Designing a minibinder against a carbohydrate porin from Hydrococcus

An exposed β-strand edge offers backbone hydrogen bonds that almost any other strand could make, so a binder must also recognize the side chains and loops around it. That is the problem posed by this site on a carbohydrate porin from an unclassified Hydrococcus. All structures and binding outcomes here are computed predictions, and none comes from an assay.

Target sequence: MSRFGRQNPIYRLIESGGIGLEYEFNDRLSLGLGYYNQEAEDSKSGDGLFNGDYSASAKLEFEPNEQFLLALLYVHAYNDTNLATGTGSLRSQLDLNRPVIGNSYSLETSWQLHPNFAIGGWVGFTDAIVLNLGEADVWNYALTLAFPDVGGEGNLLGVIVGQEPKLTNTSGFLIDGKKSDPDTSLHLEAFYRYQIRDNISITPGLIWITAPDHNNDNGDFVVLTIRTTFDF

Starting binder: GIRITIVFSIIVPDLTGKNDEAILSSFRSFLRSFFSYLLYKDESEDIYNKYKKLYKKNKKKGKKYLILIILYIKIDIN

Predicted complex (target, then binder):
């Protein structure tokens, strides 16, 4: 998981309720494997009749020291009506009422260049096969900046700039007469976690979403938020 | 142990888009990311349904913006 809060959207392709294994090759290198299958019994009646969804994941993590993390992630997902990302543009979800096989690849990194500064992020690519129709390309990425202990030990300033899943190409079909989303939506976020005590933190934040649905014709979202956490 | 999380948010969406269903889907996608980031769980659907009703009502009235205020409290027991 990213220590800086925002999670790579590719993890949303992983269904809940599954099993996983982790192998540590050494102190610096590990492999995680996971498999999920959605239970049909607990869904709405329509969902239950058509729900053969599953996902399988593999994650290779390389952490040669405490300051550097590199992860390679692969997710194979099968969904019977769409690409079940739950994020990004409507077009990138491929809600075409046809089975979709998604092969998603992601690179994640975090590099603490100074005790008070880390840079990181992720890039993800999904090659989606819409059965008996065609293929689609979906991209997502983010850049993260973290400033640990700025303003006091235990505090954290975070900045995130990202693109949620975006449809960049189709082959064999069009969505709304196009092969891609028309524009680029950005997720812009800044937050400051203030650690009042070891067990109490308060985190004001600002989130700005431009051109929602990757479309400049749409109005922006602006979010002001405060999170307070008590641990006992 | 017990973890108590309190989230207060002011969300200001622009209602001037061309395709209501696409805008609503984008907001739903945002909420799922937002709640996963803040609360490590997916309770976004209840908030989305409330927003969807307010969006349609205020857009019919010709409003340009909607102000949504969320107060959410989560209690986790280990």
């Amino acid at each position: 998981m990213s220590r800086f809060g925002r999670q790579n959207p590719i993890y949303r392709l992983i269904e809940s309720g599954g099993i996983g294994l982790e192998y540590e090759f050494n102190d610096r290198l590990s492999l995680g494997l996971g498999y999920y299958n959605q239970e049909a019994e607990d869904s709405k009646s329509g969902d239950g009749l058509f729900n053969g969804d599953y996902s399988a994941s593999a994650k290779l993590e390389f952490e040669p020291n405490e300051q550097f993390l590199l992860a390679l992630l692969y997710v194979h997902a099968y969904n019977d009506t769409n690409l079940a990302t739950g994020t990004g543009s409507l077009r990138s979800q491929l809600d075409l009422n046809r089975p979709v096989i998604g092969n998603s690849y992601s690179l994640e990194t975090s590099w603490q260049l100074h005790p008070n500064f880390a840079i990181g992020g992720w890039v993800g690519f999904t090659d989606a096969i819409v059965l008996n129709l065609g293929e689609a390309d979906v991209w997502n990425y983010a850049l993260t900046l973290a400033f640990p202990d700025v303003g006091g030990e235990g505090n954290l300033l975070g900045v995130i700039v990202g693109q949620e899943p975006k449809l960049t190409n189709t082959s064999g079909f069009l969505i709304d007469g196009k092969k891609s989303d028309p524009d680029t939506s950005l997720h812009l976020e800044a937050f400051y976690r203030y650690q009042i005590r070891d067990n109490i933190s308060i985190t004001p934040g600002l989130i700005w979403i431009t051109a929602p649905d990757h479309n400049n014709d749409n109005g922006d979202f602006v979010v002001l938020t405060i999170r307070t956490t008590f641990d006992f | 142990g017990i973890r108590i999380t309190i989230v207060f948010s002011i969300i200001v969406p622009d209602l001037t888009g061309k395709n209501d269903e696409a805008i609503l889907s984008s907001f739903r996608s945002f909420l799922r990311s937002f709640f996963s980031y803040l609360l490590y769980k997916d309770e976004s659907e209840d908030i989305y349904n409330k927003y969807k009703k307010l969006y349609k009502k205020n857009k019919k009235k010709g409003k340009k913006y909607l102000i949504l205020i969320i107060l959410y409290i989560k209690i986790d027991i280990n």

The binder's first strand pairs with target residues 220 to 232, while its first helix and the following loop cover the neighboring surface. Each round makes replacements in the working design, the best binder so far, and only improvements carry forward.

Round 1 changes I to L at position 23, F to L at 30 and S to E at 36; the binder is predicted to bind about as before. On the helix, L23 trades target N218 for F221, and the smaller L30 only grazes target V223. In the loop, E36 gains a salt bridge to target R12. Gains and losses may cancel, and nothing is kept.

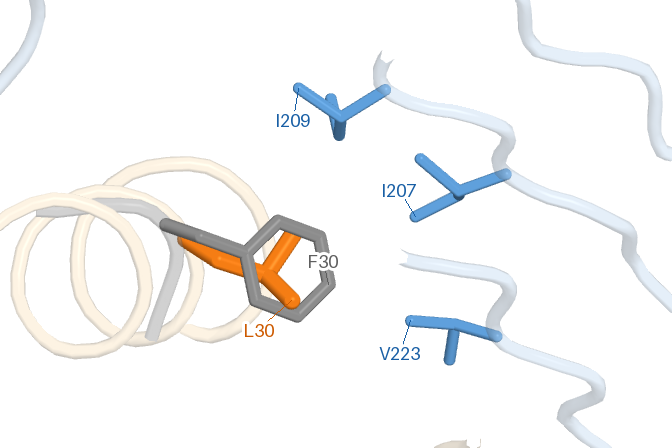
F to L at 30 near target I207, I209 and V223, with the old side chain gray, the new one orange and target residues blue. Throughout, dashed lines are the polar contacts of just the one model drawn; the discussion ignores those that don't recur across predictions.

In round 2, I to V at position 10 and S to D at 26 probably leave the modelled binding weaker. V10 keeps its backbone pairing with target L224. D26 still hydrogen bonds to the backbone of target D213 but brings two carboxylates close together, a plausible penalty.

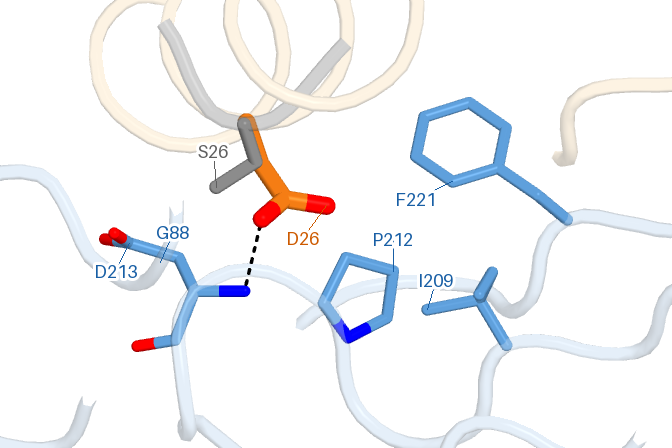
S to D at 26 near target P212 and D213.

For round 3, V to I at position 12 with S to T at 26, predicted affinity improves. I12 pairs with target V222 as before. T26 gives up serine's hydrogen bond to target D213 and nestles among target I209, P212 and F221. Its extra methyl seems suited to that nonpolar patch, though either replacement could be responsible. Both carry forward.

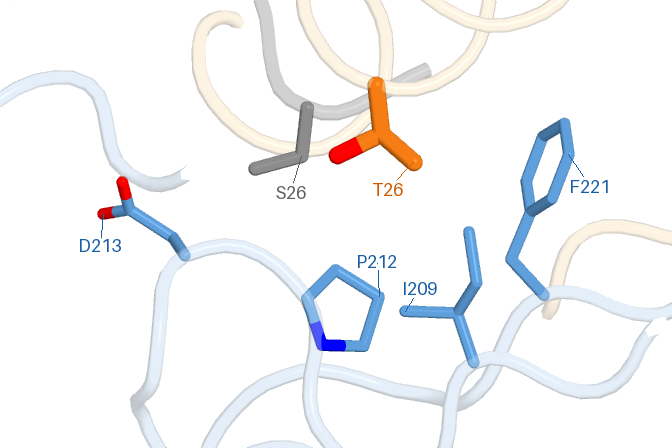
S to T at 26 near target I209, P212, D213 and F221.

With round 4's I to S at position 4, I to N at 6 and F to N at 27, the binder is expected to underperform the working design. Strand pairing survives and N6 adds a hydrogen bond to target T228, but S4 no longer reaches target F232. N27 meets target F221 with an amide instead of a ring. Lost hydrophobic surface is a likely cause.

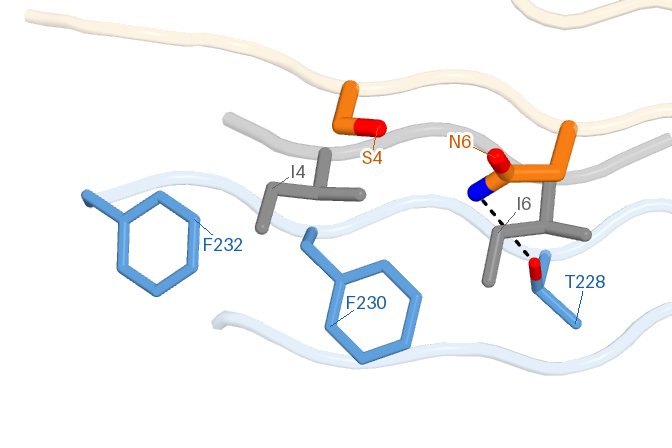
I to S at 4 and I to N at 6 beside target T228, F230 and F232.

Introducing I to L at position 10 in round 5 lowers predicted affinity. The backbone bond to target L224 remains, so the contacts do not explain it. Isoleucine's β-branching generally suits strands, although round 2's valine is also β-branched and cannot be judged separately.

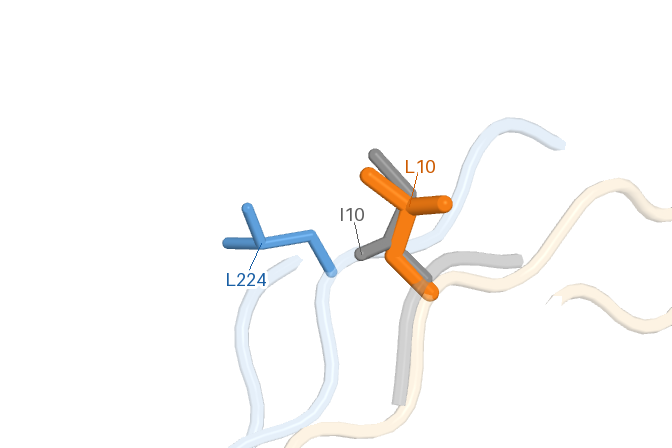
I to L at 10 beside target L224.

Round 6 changes E to P at position 21, and the binder is predicted to bind less readily. Glutamate rests against target L90, which proline hardly reaches. Proline may also alter the helix locally.

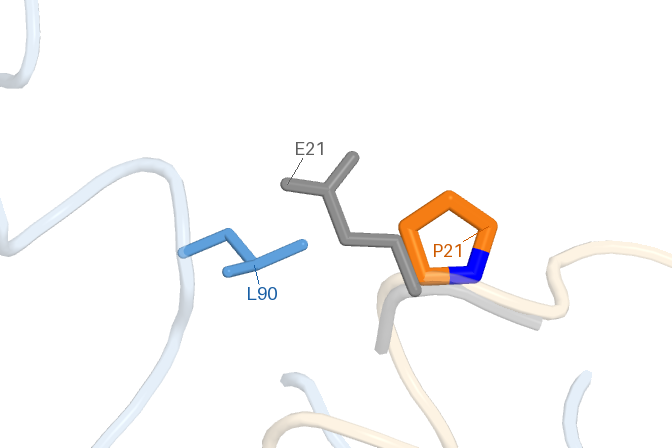
E to P at 21 near target L90.

In round 7, I to K at position 12 probably loosens the modelled binding. Pairing with target V222 is unchanged, leaving no explanation in the contacts. A flexible, charged lysine may support the strand less well.

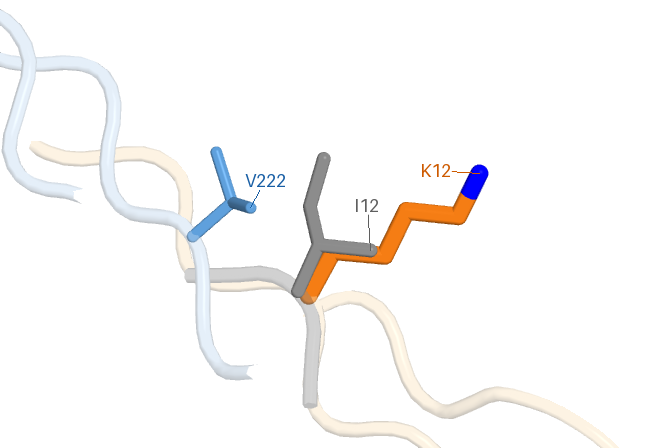
I to K at 12 beside target V222.

For round 8, P to Q at position 13, predicted affinity improves greatly. Proline, near the strand's end, simply leans on target F221. Glutamine keeps that contact and adds hydrogen bonds to the backbone of target G219 and D220. This single replacement probably helps by satisfying those loop groups, and perhaps by relieving proline's backbone constraint. Q13 carries forward.

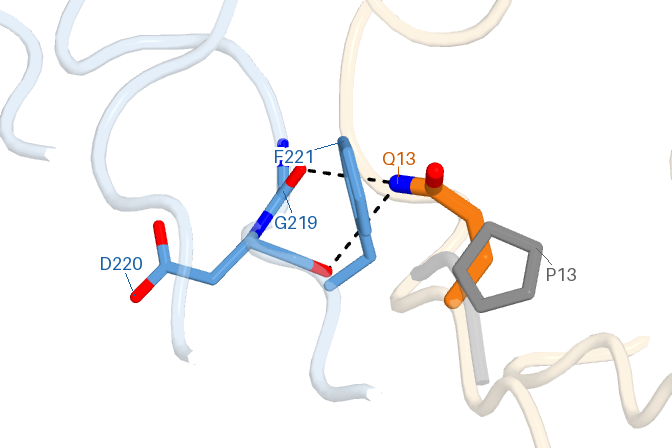
P to Q at 13 near target G219, D220 and F221.

Carrying round 9's S to Q at position 9, Q to N at 13, A to S at 22 and F to L at 27, the binder is expected to fall far below the working design. Q9 loses serine's hydrogen bond to target T225, and the shorter N13 loses those to target G219 and D220. L27 still touches target F221. New bonds from S22 to target D213 and N218 apparently cannot compensate.

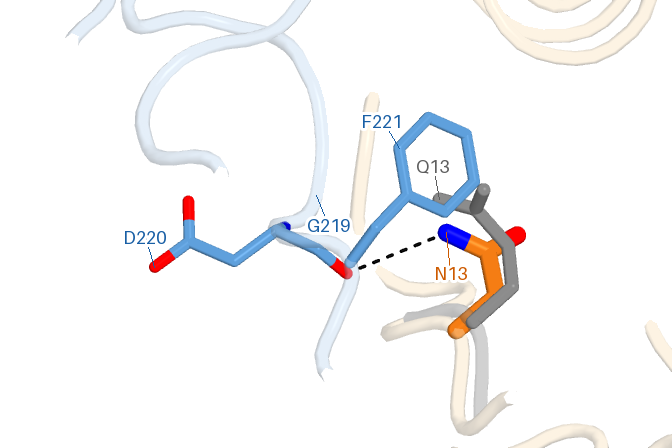
Q to N at 13 near target G219, D220 and F221.

Introducing S to M at position 9, N to D at 19 and I to V at 23 in round 10 raises predicted affinity. M9 exchanges a hydrogen bond to target T225 for nonpolar contact with target V223 and T225. D19 gains a backbone hydrogen bond to target N218, despite sitting near the like charge of target D213, and V23 adds contact with target P212. All three carry forward, with the credit unresolved.

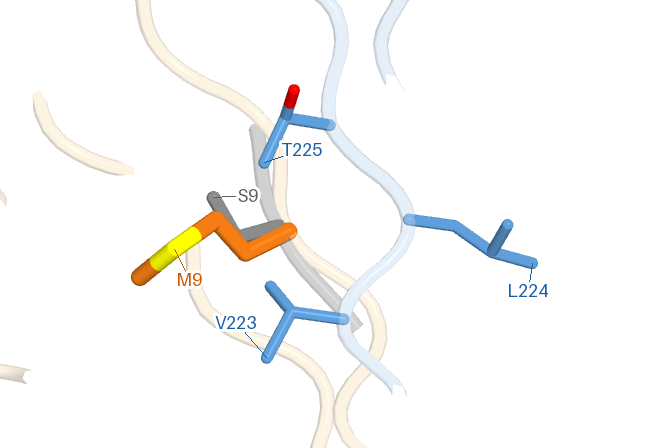
S to M at 9 beside target V223, L224 and T225.

Round 11 changes F to Y at position 34 and S to L at 44; predicted binding stays about the same. Y34 lies against target I207 and T225 as phenylalanine does, adding a backbone hydrogen bond to target R227. Position 44, on the second helix, makes no lasting target contact either way. Neither is kept.

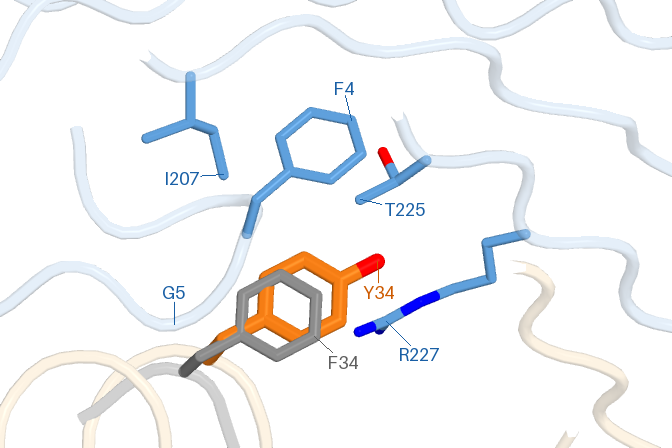
F to Y at 34 near target I207, T225 and R227.

In round 12, M to A at position 9, I to V at 11, S to H at 25 and Y to F at 51 probably tighten the modelled binding. Where serine touches only target L90, H25 also reaches target S89 and Q93 and hydrogen bonds to the backbone of target G88, as its larger polar ring allows. A9 retains target T225 but lets go of V223, while V11 and F51 each gain nonpolar contact with target F221. All four carry forward together.

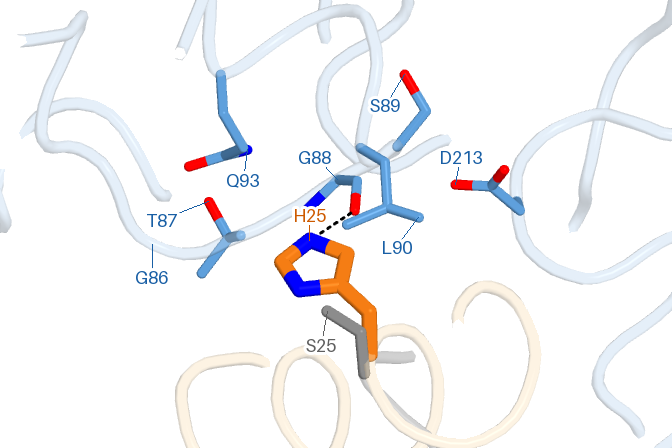
S to H at 25 near target G88, S89, L90 and Q93.

For round 13, Q to N at position 13 with H to S at 25, predicted affinity diminishes. This time N13 does bond to the backbone of target G219 and D220, whereas S25 retreats to target L90 alone. That points toward the loss of histidine, without isolating it.

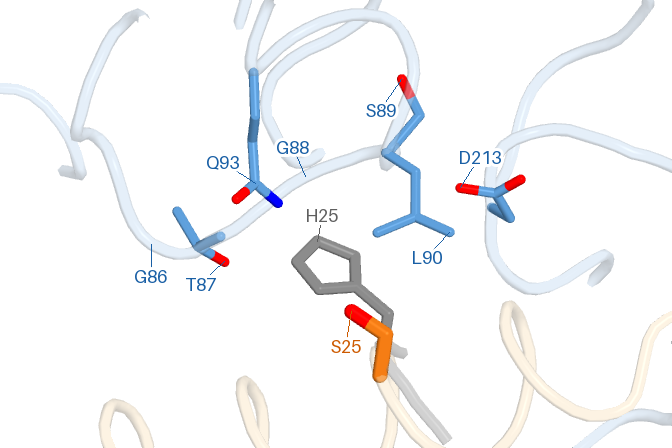
H to S at 25 near target G88, S89, L90 and Q93.

With round 14's H to T at position 25, T to Q at 26, Y to F at 37 and N to R at 78, the binder is expected to trail the working design. T25 keeps only target L90. Q26 bonds to the backbone of target G88 but leaves target F221. F37, lacking the hydroxyl, loses the hydrogen bond to target R6, and R78 merely brushes target D231. Any of these losses could contribute.

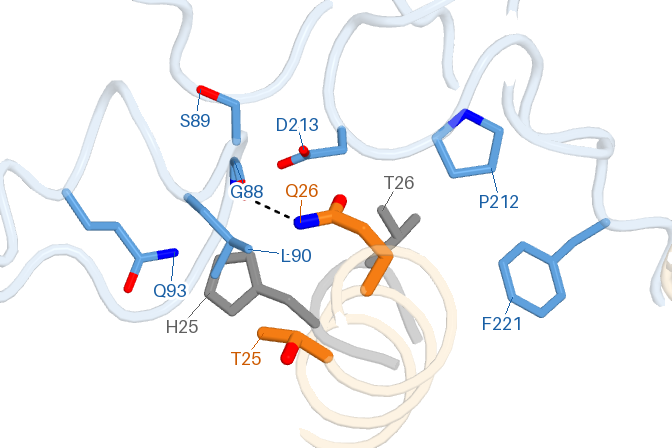
T to Q at 26 and H to T at 25 near target G88, L90, P212, D213 and F221.

Introducing Q to Y at position 13, T to S at 26 and R to P at 32 in round 15 lowers predicted affinity. Y13 preserves the bond to target G219, but S26 only skims target P212, D213 and F221. P32 removes a like-charge approach to target R12, yet also loses a hydrogen bond to the backbone of target G86 and may distort the helix end.

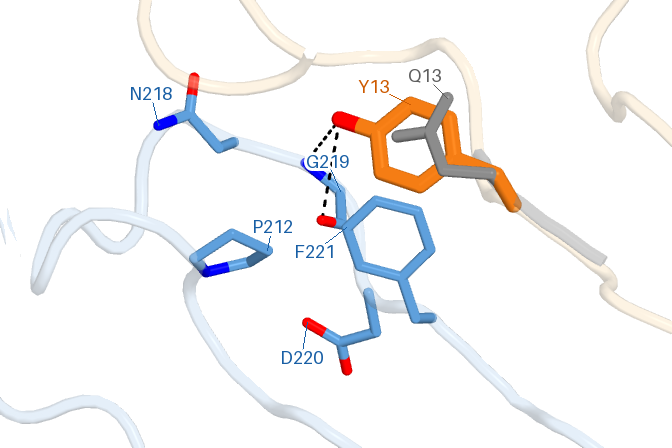
Q to Y at 13 near target G219, D220 and F221.

Round 16 changes I to K at position 4 and A to E at 9, and the binder is predicted to bind far less readily. K4 loses contact with target F232, as serine does in round 4. E9 hydrogen bonds to target T225 but places a carboxylate against target V223. Charges are probably costly beside these nonpolar side chains.

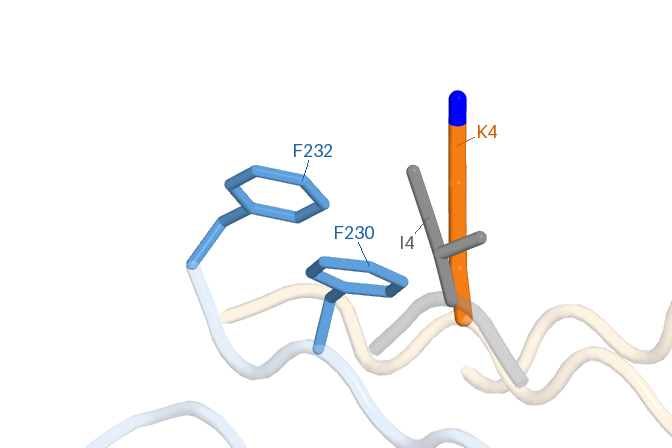
I to K at 4 beside target F230 and F232.

In round 17, I to L at position 12, Q to M at 13 and Y to E at 37 probably leave the modelled binding much weaker. L12 still pairs with target V222 but lacks β-branching. M13 keeps target F221 while losing the hydrogen bond to target G219. E37 forms no salt bridge with target R6, instead losing tyrosine's contacts there and resting against target G5.

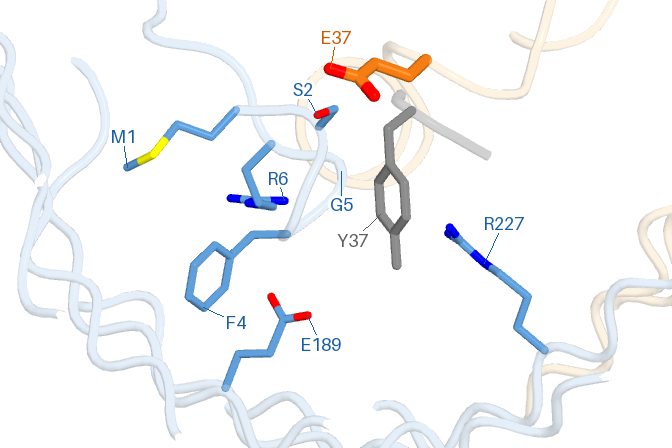
Y to E at 37 near target G5, R6, E189 and R227.

For round 18, F to Q at position 8 with H to I at 25, predicted affinity drops sharply. I25 touches target L90 but loses histidine's other contacts, including the bond to target G88. Q8 retains backbone pairing with target I226, so any cost there is not evident from its contacts and might involve the binder's own fold.

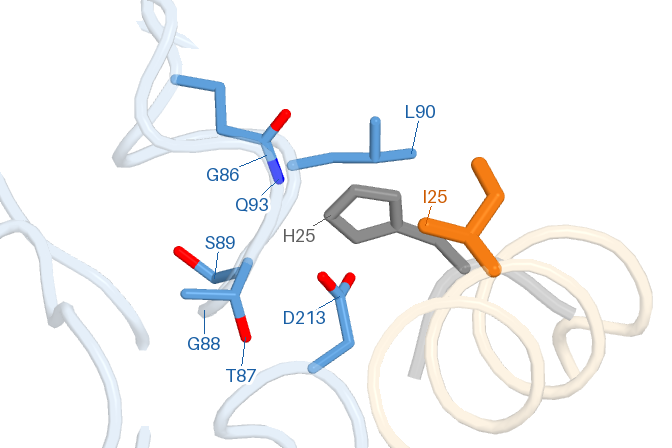
H to I at 25 near target G88, S89, L90 and Q93.

The best design overall comes from round 12 and is predicted to bind far better than the start. It differs by A9, V11, I12, Q13, D19, V23, H25, T26 and F51.

Final binder: GIRITIVFAIVIQDLTGKDDEAVLHTFRSFLRSFFSYLLYKDESEDIYNKFKKLYKKNKKKGKKYLILIILYIKIDIN

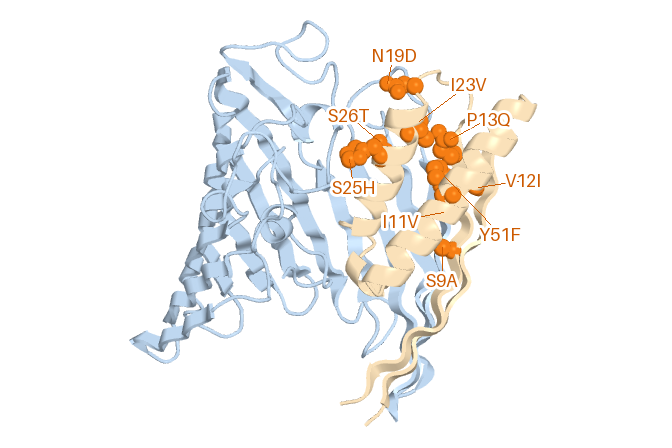
The final complex, with the target pale blue, the binder pale orange and side chains that differ from the start as orange spheres.

The predictions favor a largely hydrophobic binder strand paired along target residues 220 to 232, with isoleucine at 4, 10 and 12 and a nonpolar residue at 9. The clearest gain is glutamine at 13, which touches target F221 while hydrogen bonding to the adjacent loop backbone. Binder V11, V23, F27 and F51 surround that same ring, and F30 and F34 cover the sheet nearby.

On evidence from combined replacements, the predictions also favor histidine at 25 against target G88 to Q93, threonine at 26 between target P212 and F221, and tyrosine at 37 beside target R6. They disfavor charges at strand positions 4, 9 and 12, an acid at 26, and proline in the first helix. An added hydrogen bond or salt bridge does not reliably help when nonpolar contact is lost along with it.